Engineer: The target is Rnf electron transport complex subunit B from Gammaproteobacteria.

Target sequence: MLENSQDNNTAKDSLTEHINGILPQTQCTKCGYDGCLPYAQAITEGEAINRCPPGGPEVIQALAQLTGQRPATLNPEVGEHLPQTVAYIREDECIGCTKCIQACPVDAIVGAAKLMHTVIASDCTGCDLCVEPCPVDCIDMLPVQQTFSRPSQSQSDYWRSLYDARTRRQLRHADEIEQRRLMKLQDKIAAMDAGETITRTPARKTPAELRAEIQAAVARKRAGQSSSSDK

Starting minibinder sequence: MKMAEGVFLDEYQEGDYIIAILRYKGMEIRFTLYADDPEVTKEVILVSKNGKEVPFLGLSANESIEAFVRRRLPVLLKQLEHFDRVSQ

Computed backbone of the complex, before any changes:
Amino acid sequence: MLENSQDNNTAKDSLTEHINGILPQTQCTKCGYDGCLPYAQAITEGEAINRCPPGGPEVIQALAQLTGQRPATLNPEVGEHLPQTVAYIREDECIGCTKCIQACPVDAIVGAAKLMHTVIASDCTGCDLCVEPCPVDCIDMLPVQQTFSRPSQSQSDYWRSLYDARTRRQLRHADEIEQRRLMKLQDKIAAMDAGETITRTPARKTPAELRAEIQAAVARKRAGQSSSSDK
Amino acid sequence: MKMAEGVFLDEYQEGDYIIAILRYKGMEIRFTLYADDPEVTKEVILVSKNGKEVPFLGLSANESIEAFVRRRLPVLLKQLEHFDRVSQ
């Protein structure tokens, strides 16, 4: 009776994975989605197949064959299909502000606060997301190849693995931060119940108002935990 | 790949984390991994000869800690030498 709906879900997951496997995995967000996988998911829901500048015409043709959509030229609103580049940091100008490290979708930039930063060229997708955040404009995008070909499948698979590893790290870190925040809120409630003075500015919220906000935040966290473990 | 450039001296579990230590010329790199998911690096700390600790950022990979360090070791050594010079 319900076997058709489970077959449909498996077929949709398989189609999303095939589409994502065709995408170049540069993770540049130029398509308007927060990564290659979200764009692949949107395509299964009817989004146009011509929104990936790094993939260019080759990716559009492959997606057309897979999805049955008609091929189209690259959407001009998302940019141009250009030869592959790699980021290079002029280290003698770098002030070590870490903004490029935070922007890199694949953790290709290595460094420490107040020390120079370095791009690991073999890991860089060429997405240029690191350029705008640099306050001293010391990052150049240098050509890797003179061709307009899309990245190879093995290169794209490698970039995907780097992106997935970074995503896992960020999710674990965000969860630890939220758990510390919830523990601090519980400590504030305990201190308020023990009679400690919390007010330092008279224009601030009353203890009752603050307690209500804390209780609401704890309830939202508990309600959301069961939905956050999905792939 | 001889030990002249660096030596893993210790690896142990501390609560929810695995700690691995690489030492090179009196400096130390201390890796913290999640014990239930050791492909995920929580932090990497550089410790200079004079004991300053600085978080080293952008180290995450889908490989063993030994392979990760080996693949990125030239970058780490360059950063360690630079860090030691500016931390005088």

Analyst: All structures and outcomes here are model predictions, untested by experiment.

Engineer: Does T41I/A67E make this binder stickier to the target?

Analyst: Yes, it is predicted to be stickier, and it becomes the parent for further substitutions. Binder loop residue 41 only grazes target R169 before and after, while helix residue 67 has no lasting contact. Elsewhere, binder Y17 and L57 gain packing against target E176 and A112, and the backbone of binder L59 hydrogen-bonds to target R169, although binder V40, L59 and S60 lose some packing. The benefit may be indirect, and neither substitution can be credited alone.

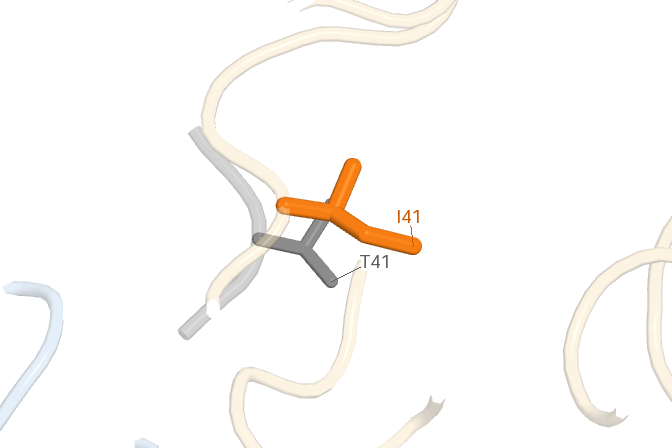
T41I is shown with the old side chain gray and the new one orange; target residues, blue in close-ups, are too distant to appear here. These views use one predicted model apiece and draw its polar contacts as dashes; the description keeps to bonds found in a majority of the models.

Engineer: Estimate whether Y34W/V75K improves, impairs or maintains binding.

Analyst: It likely impairs binding severely, so the parent stays. On a binder strand, W34 keeps tyrosine's packing against target R172 and adds target E176. In the binder helix, V75 rests on target V110 and T118, whereas K75 lies against target I120. Binder L57 also loses target A112. Putting a charge on this largely nonpolar patch is a plausible cause, though the bulky tryptophan could contribute.

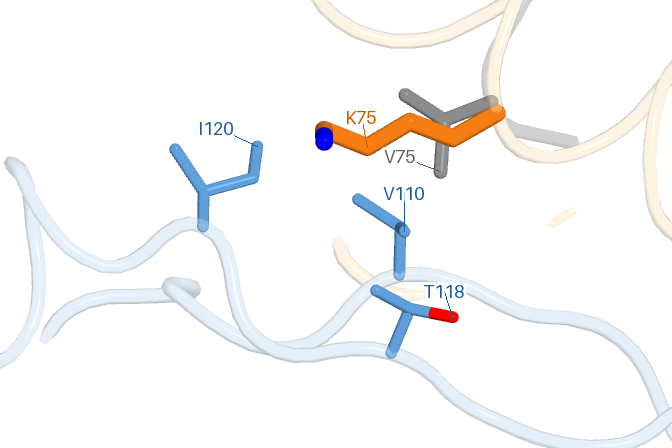
V75K is shown with target V110, T118 and I120, the old binder overlaid on the new pose.

Engineer: Compared with the parent, does the F56L/R71K variant have improved binding?

Analyst: No, predicted binding declines, and the variant is dropped. Binder loop residue F56 brushes target G111 and A112, while leucine brushes only G111. In the binder helix, K71 keeps arginine's salt bridge to target D123, trades a hydrogen bond with target S122 for one with Y158, and meets target I120. Binder Q79 loses its hydrogen bond to the target V110 backbone, and binder L80 leaves target L115, suggesting a less well seated helix.

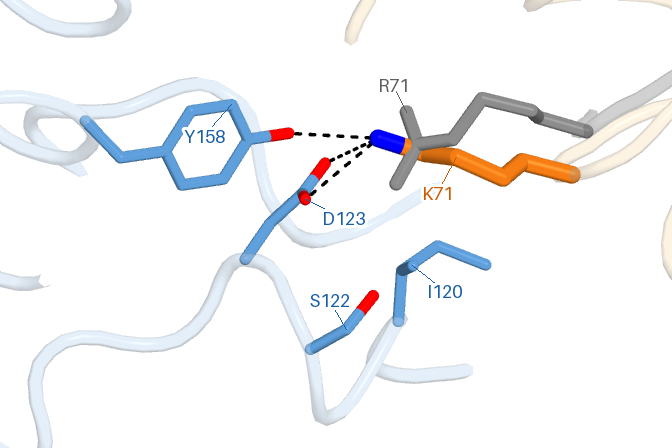
R71K is shown with target I120, S122, D123 and Y158.

Engineer: Does F56V/A61I make the binder stickier?

Analyst: No, it is modelled as less sticky, so neither substitution is kept. Binder V56 still skims target G111 but no longer reaches A112. Binder loop residue A61 sits against target A165 and R169, and isoleucine adds R168. The extra contact brings no net benefit. Either beta-branched side chain might suit the loop poorly, but the pair cannot tell us which.

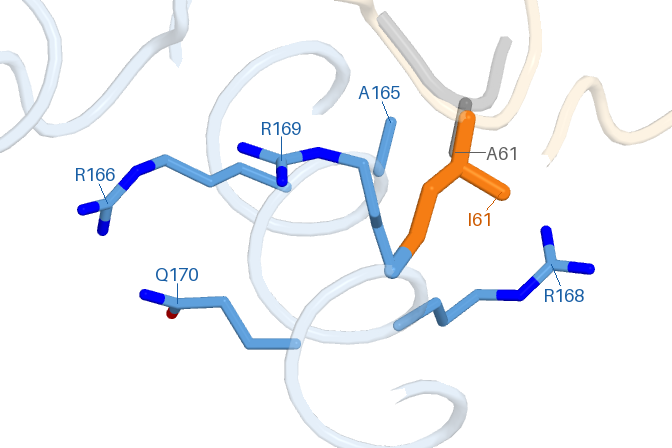
A61I is shown with target A165, R166, R168, R169 and Q170.

Engineer: Would you expect E39L/F56L to improve, impair or maintain binding?

Analyst: It is expected to improve binding, and this is the new parent. Binder loop residue 39 has no persistent contact in either form, and binder L56 again keeps only a light touch on target G111. The backbone of binder I41 gains a hydrogen bond to target R169, while binder Y17 stops packing against target E176. F56L has now appeared in both a loss and a gain, so its partner substitutions probably make the difference.

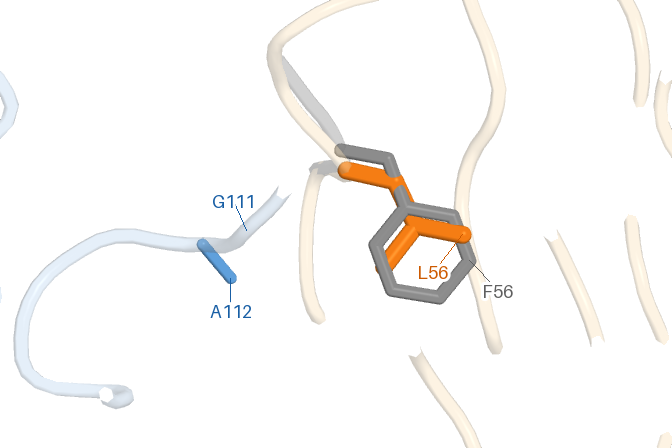
F56L is shown with target G111 and A112.

Engineer: Does the F8E variant bind better than the parent?

Analyst: Yes, predicted binding improves greatly, and F8E is carried forward. Neither side chain at this binder strand position holds a contact with the target, yet the pose shifts. Binder V40, V54 and L56 gain packing against target R172, A112 and V110, respectively. Binder Y17 and I41 lose their hydrogen bonds to target E176 and R169, and binder L57 leaves target A112. The gain belongs to this single substitution and may come through the altered pose, but the contacts do not explain why it shifts.

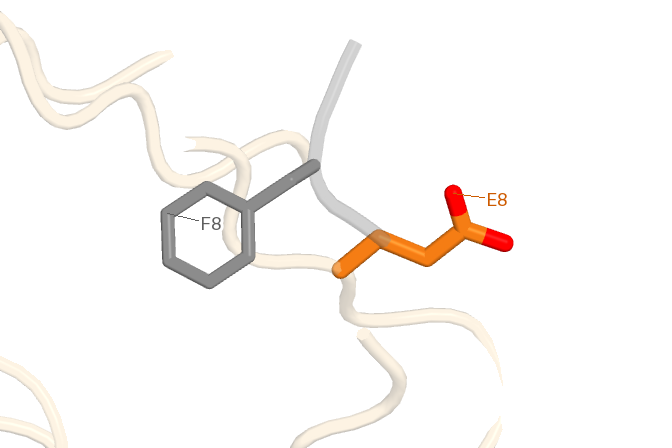
F8E is shown with the old binder overlaid on the new pose and no target residue near enough to draw.

Engineer: Is the binder stickier with D37E/A61F?

Analyst: No, it is predicted to be about equally sticky, and the parent stays. The longer acid at binder loop position 37 switches its salt bridge from target R168 to R172, plausibly an even trade. Binder F61 adds only a glancing contact with target R168 to alanine's with A165, and binder S60 loses its packing against target R166.

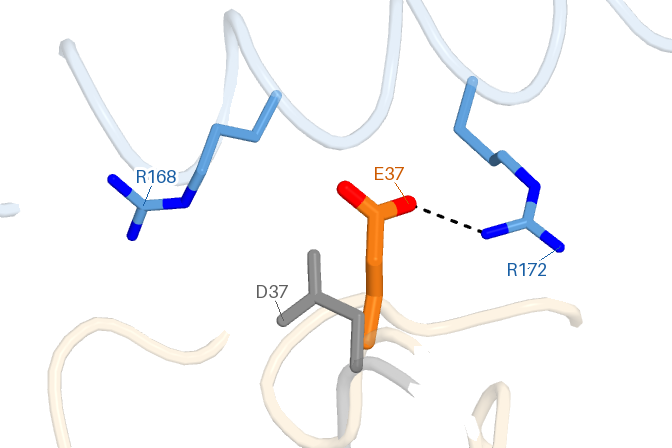
D37E is shown with target R168 and R172.

Engineer: Estimate whether L39F improves, impairs or maintains binding.

Analyst: It likely maintains binding, so leucine stays. Both side chains just skim target R168, apparently leaving the ring little to bury itself against. Binder N62 exchanges its contacts with target S161 and L162 for packing against target A165 and a hydrogen bond to R168, changes that may cancel.

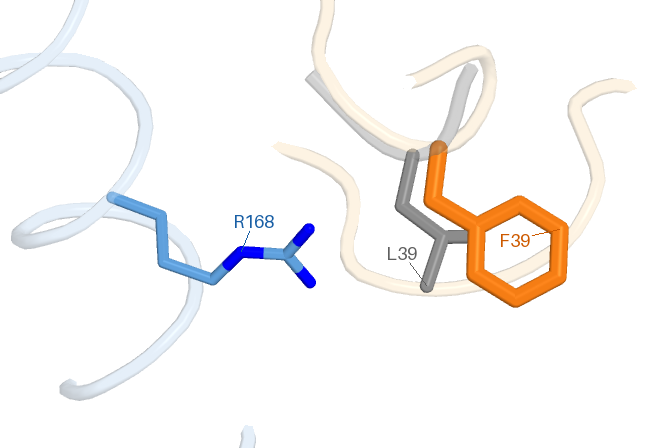
L39F is shown with target R168.

Engineer: Against the parent, does I21V/V86A improve binding?

Analyst: No, computed binding is on a par, and the parent is retained. Binder strand residue 21 makes no stable target contact either way. In the binder helix, V86 packs against target L115, which alanine hardly reaches. That contact seems dispensable, perhaps because binder H82 and F83 also cover this leucine.

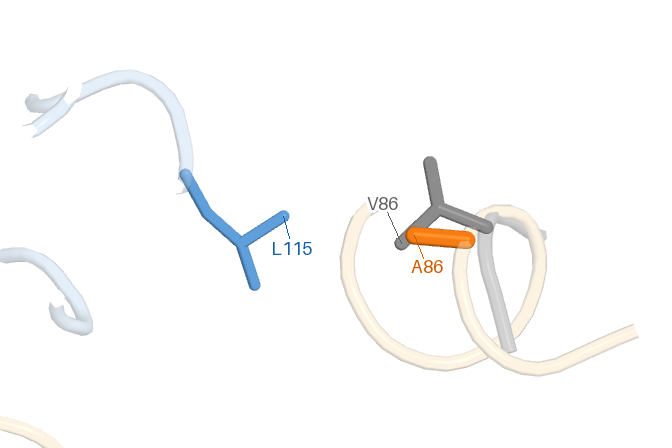
V86A is shown with target L115.

Engineer: Does A61I/K78R make the binder stickier?

Analyst: No, it is modelled as about equally sticky and is not adopted. In the binder helix, R78 preserves lysine's salt bridge to target E91 and packing against M116, as suits another long, positive side chain. Binder I61 grazes target R168 as well as A165, and binder L57 loses target T98. Since A61I also appeared in a losing pair, its effect may depend on context, or F56V may have caused that loss.

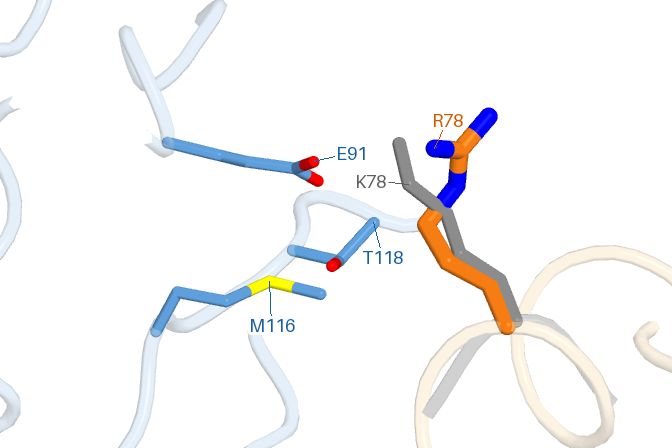
K78R is shown with target E91, M116 and T118.

Engineer: Is L57Q likely to improve, impair or maintain binding?

Analyst: It is expected to maintain binding, and the parent stays. Binder loop residue L57 lies against target T98 and I101, while glutamine keeps only I101. Both form a backbone-to-backbone hydrogen bond with target G111. That bond needs no particular side chain, which may explain why a polar replacement is tolerated.

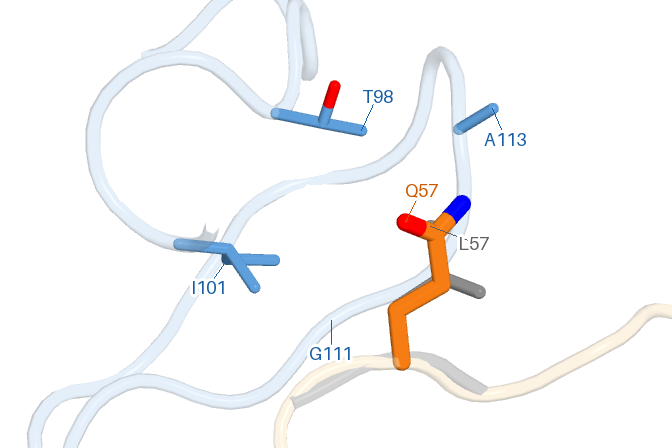
L57Q is shown with target T98, I101, G111 and A113.

Engineer: Compared with the parent, does the L39D/V54M variant bind better?

Analyst: No, predicted binding is comparable, so neither is kept. Binder D39, like leucine, only brushes target R168, forming no salt bridge despite its opposite charge. On a binder strand, M54 rests against target A112 just as valine does, so the extra length appears to add nothing.

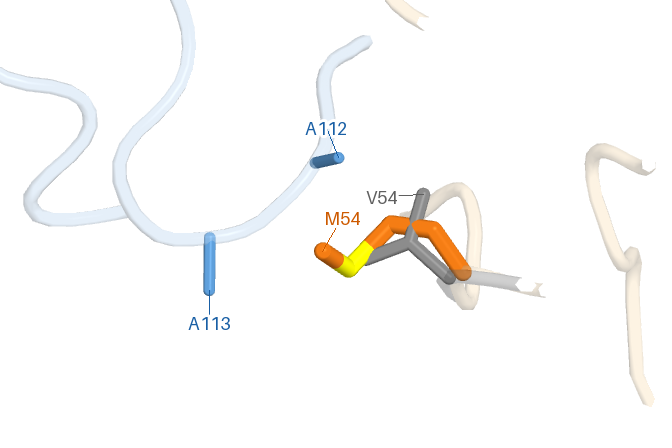
V54M is shown with target A112 and A113.

Engineer: Does H82V make the binder stickier?

Analyst: No, it is computed to be about as sticky, and histidine stays. Binder helix residue H82 spans target L115 and M116, while the smaller valine reaches only M116. As with V86A, giving up some packing against target L115 seems affordable.

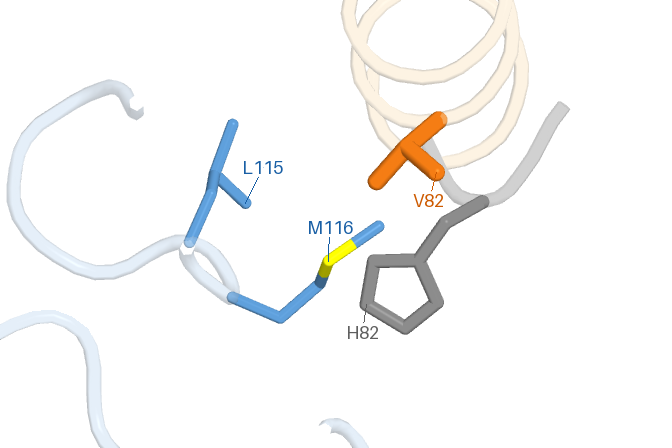
H82V is shown with target L115 and M116.

Engineer: Estimate whether L57F/Q79N improves, impairs or maintains binding.

Analyst: The prediction is that it maintains binding, leaving the parent in place. Binder F57 loses target T98 but keeps I101 and the backbone bond to G111. In the binder helix, the shorter N79 retains glutamine's hydrogen bond to target T118, but loses its packing against target V110 and its bond to the M116 backbone. Binder V86 also leaves target L115. The surviving bonds may suffice, though the contacts do not show why these losses cost so little.

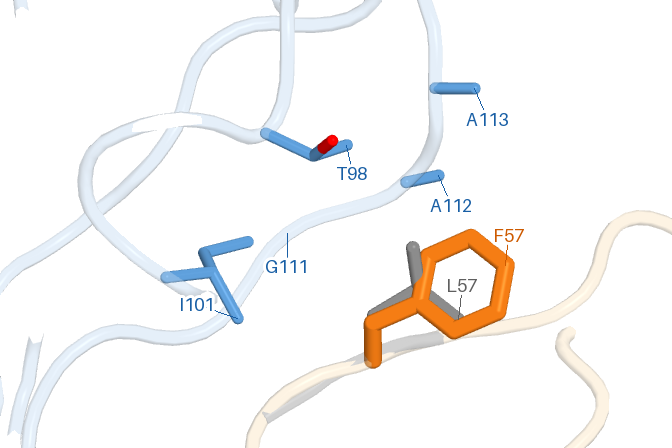
L57F is shown with target T98, I101, G111, A112 and A113.

Engineer: Does the Y34R/D37S variant improve on the parent's binding?

Analyst: No, predicted binding is on a par, and the parent stands. Binder Y34 packs against target R172 and E176 and hydrogen-bonds to the latter. Arginine gives this up and places a positive charge near target R172. Binder S37 loses aspartate's salt bridge to target R168, while binder L57 and S60 lose packing against target T98 and R166. These changes look unfavorable, so the contacts do not account for the outcome.

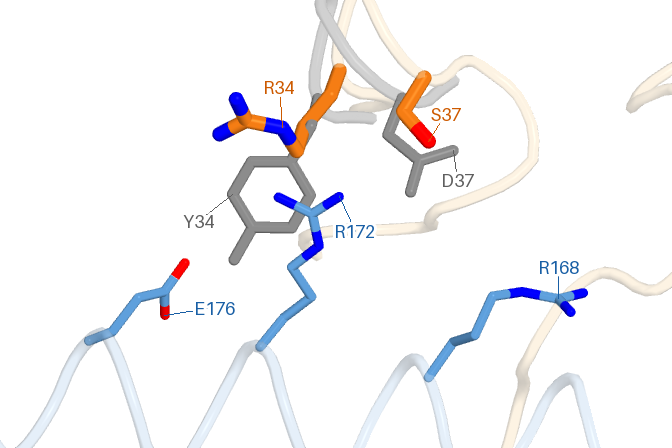
Y34R/D37S is shown with target R168, R172 and E176.

Engineer: Which design is best overall?

Analyst: The variant carrying F8E/E39L/T41I/F56L/A67E. It is predicted to bind far better than the starting design, and its interface is modelled with confidence.

Final sequence: MKMAEGVELDEYQEGDYIIAILRYKGMEIRFTLYADDPLVIKEVILVSKNGKEVPLLGLSANESIEEFVRRRLPVLLKQLEHFDRVSQ

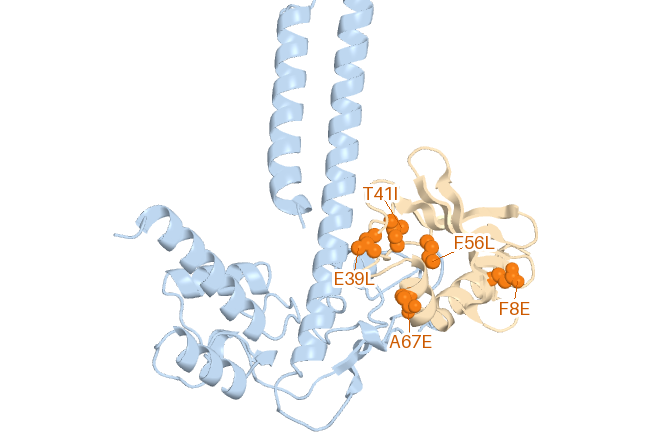
The final complex is shown with the target pale blue, the binder pale orange and the side chains that differ from the start as orange spheres.

Engineer: What does this target want from a binder?

Analyst: The predictions favor mostly nonpolar cover for the target's loops. Binder V54, L56, L57 and L59 lie over target T98, I101 and V110 through A112. The backbone bond from binder position 57 to target G111 survives with leucine, glutamine or phenylalanine. Along the binder helix, V75 meets target T118 and I120, an amide at 79 hydrogen-bonds to target T118, and binder H82, F83 and V86 gather around target L115, with room to trim 82 or 86.

Around that patch, the favored design matches charges. Binder R72 pairs with target D123, and lysine or arginine at binder position 78 pairs with target E91. Binder D36, D37 and K42 pair with target R172, R168 and E176, respectively, although the bridge from 37 appears dispensable. The small polar binder residues S60 and N62 add hydrogen bonds, the first to target D107 and R169, the second to target S161.

The predictions argue against Y34W/V75K most strongly, possibly because of the charge at 75, and also against F56L/R71K and F56V/A61I. Extra bulk at binder positions 39, 54 or 61 brings the final design no predicted gain. Glutamate is strongly favored over phenylalanine at binder position 8, so positions with no direct target contact deserve attention too.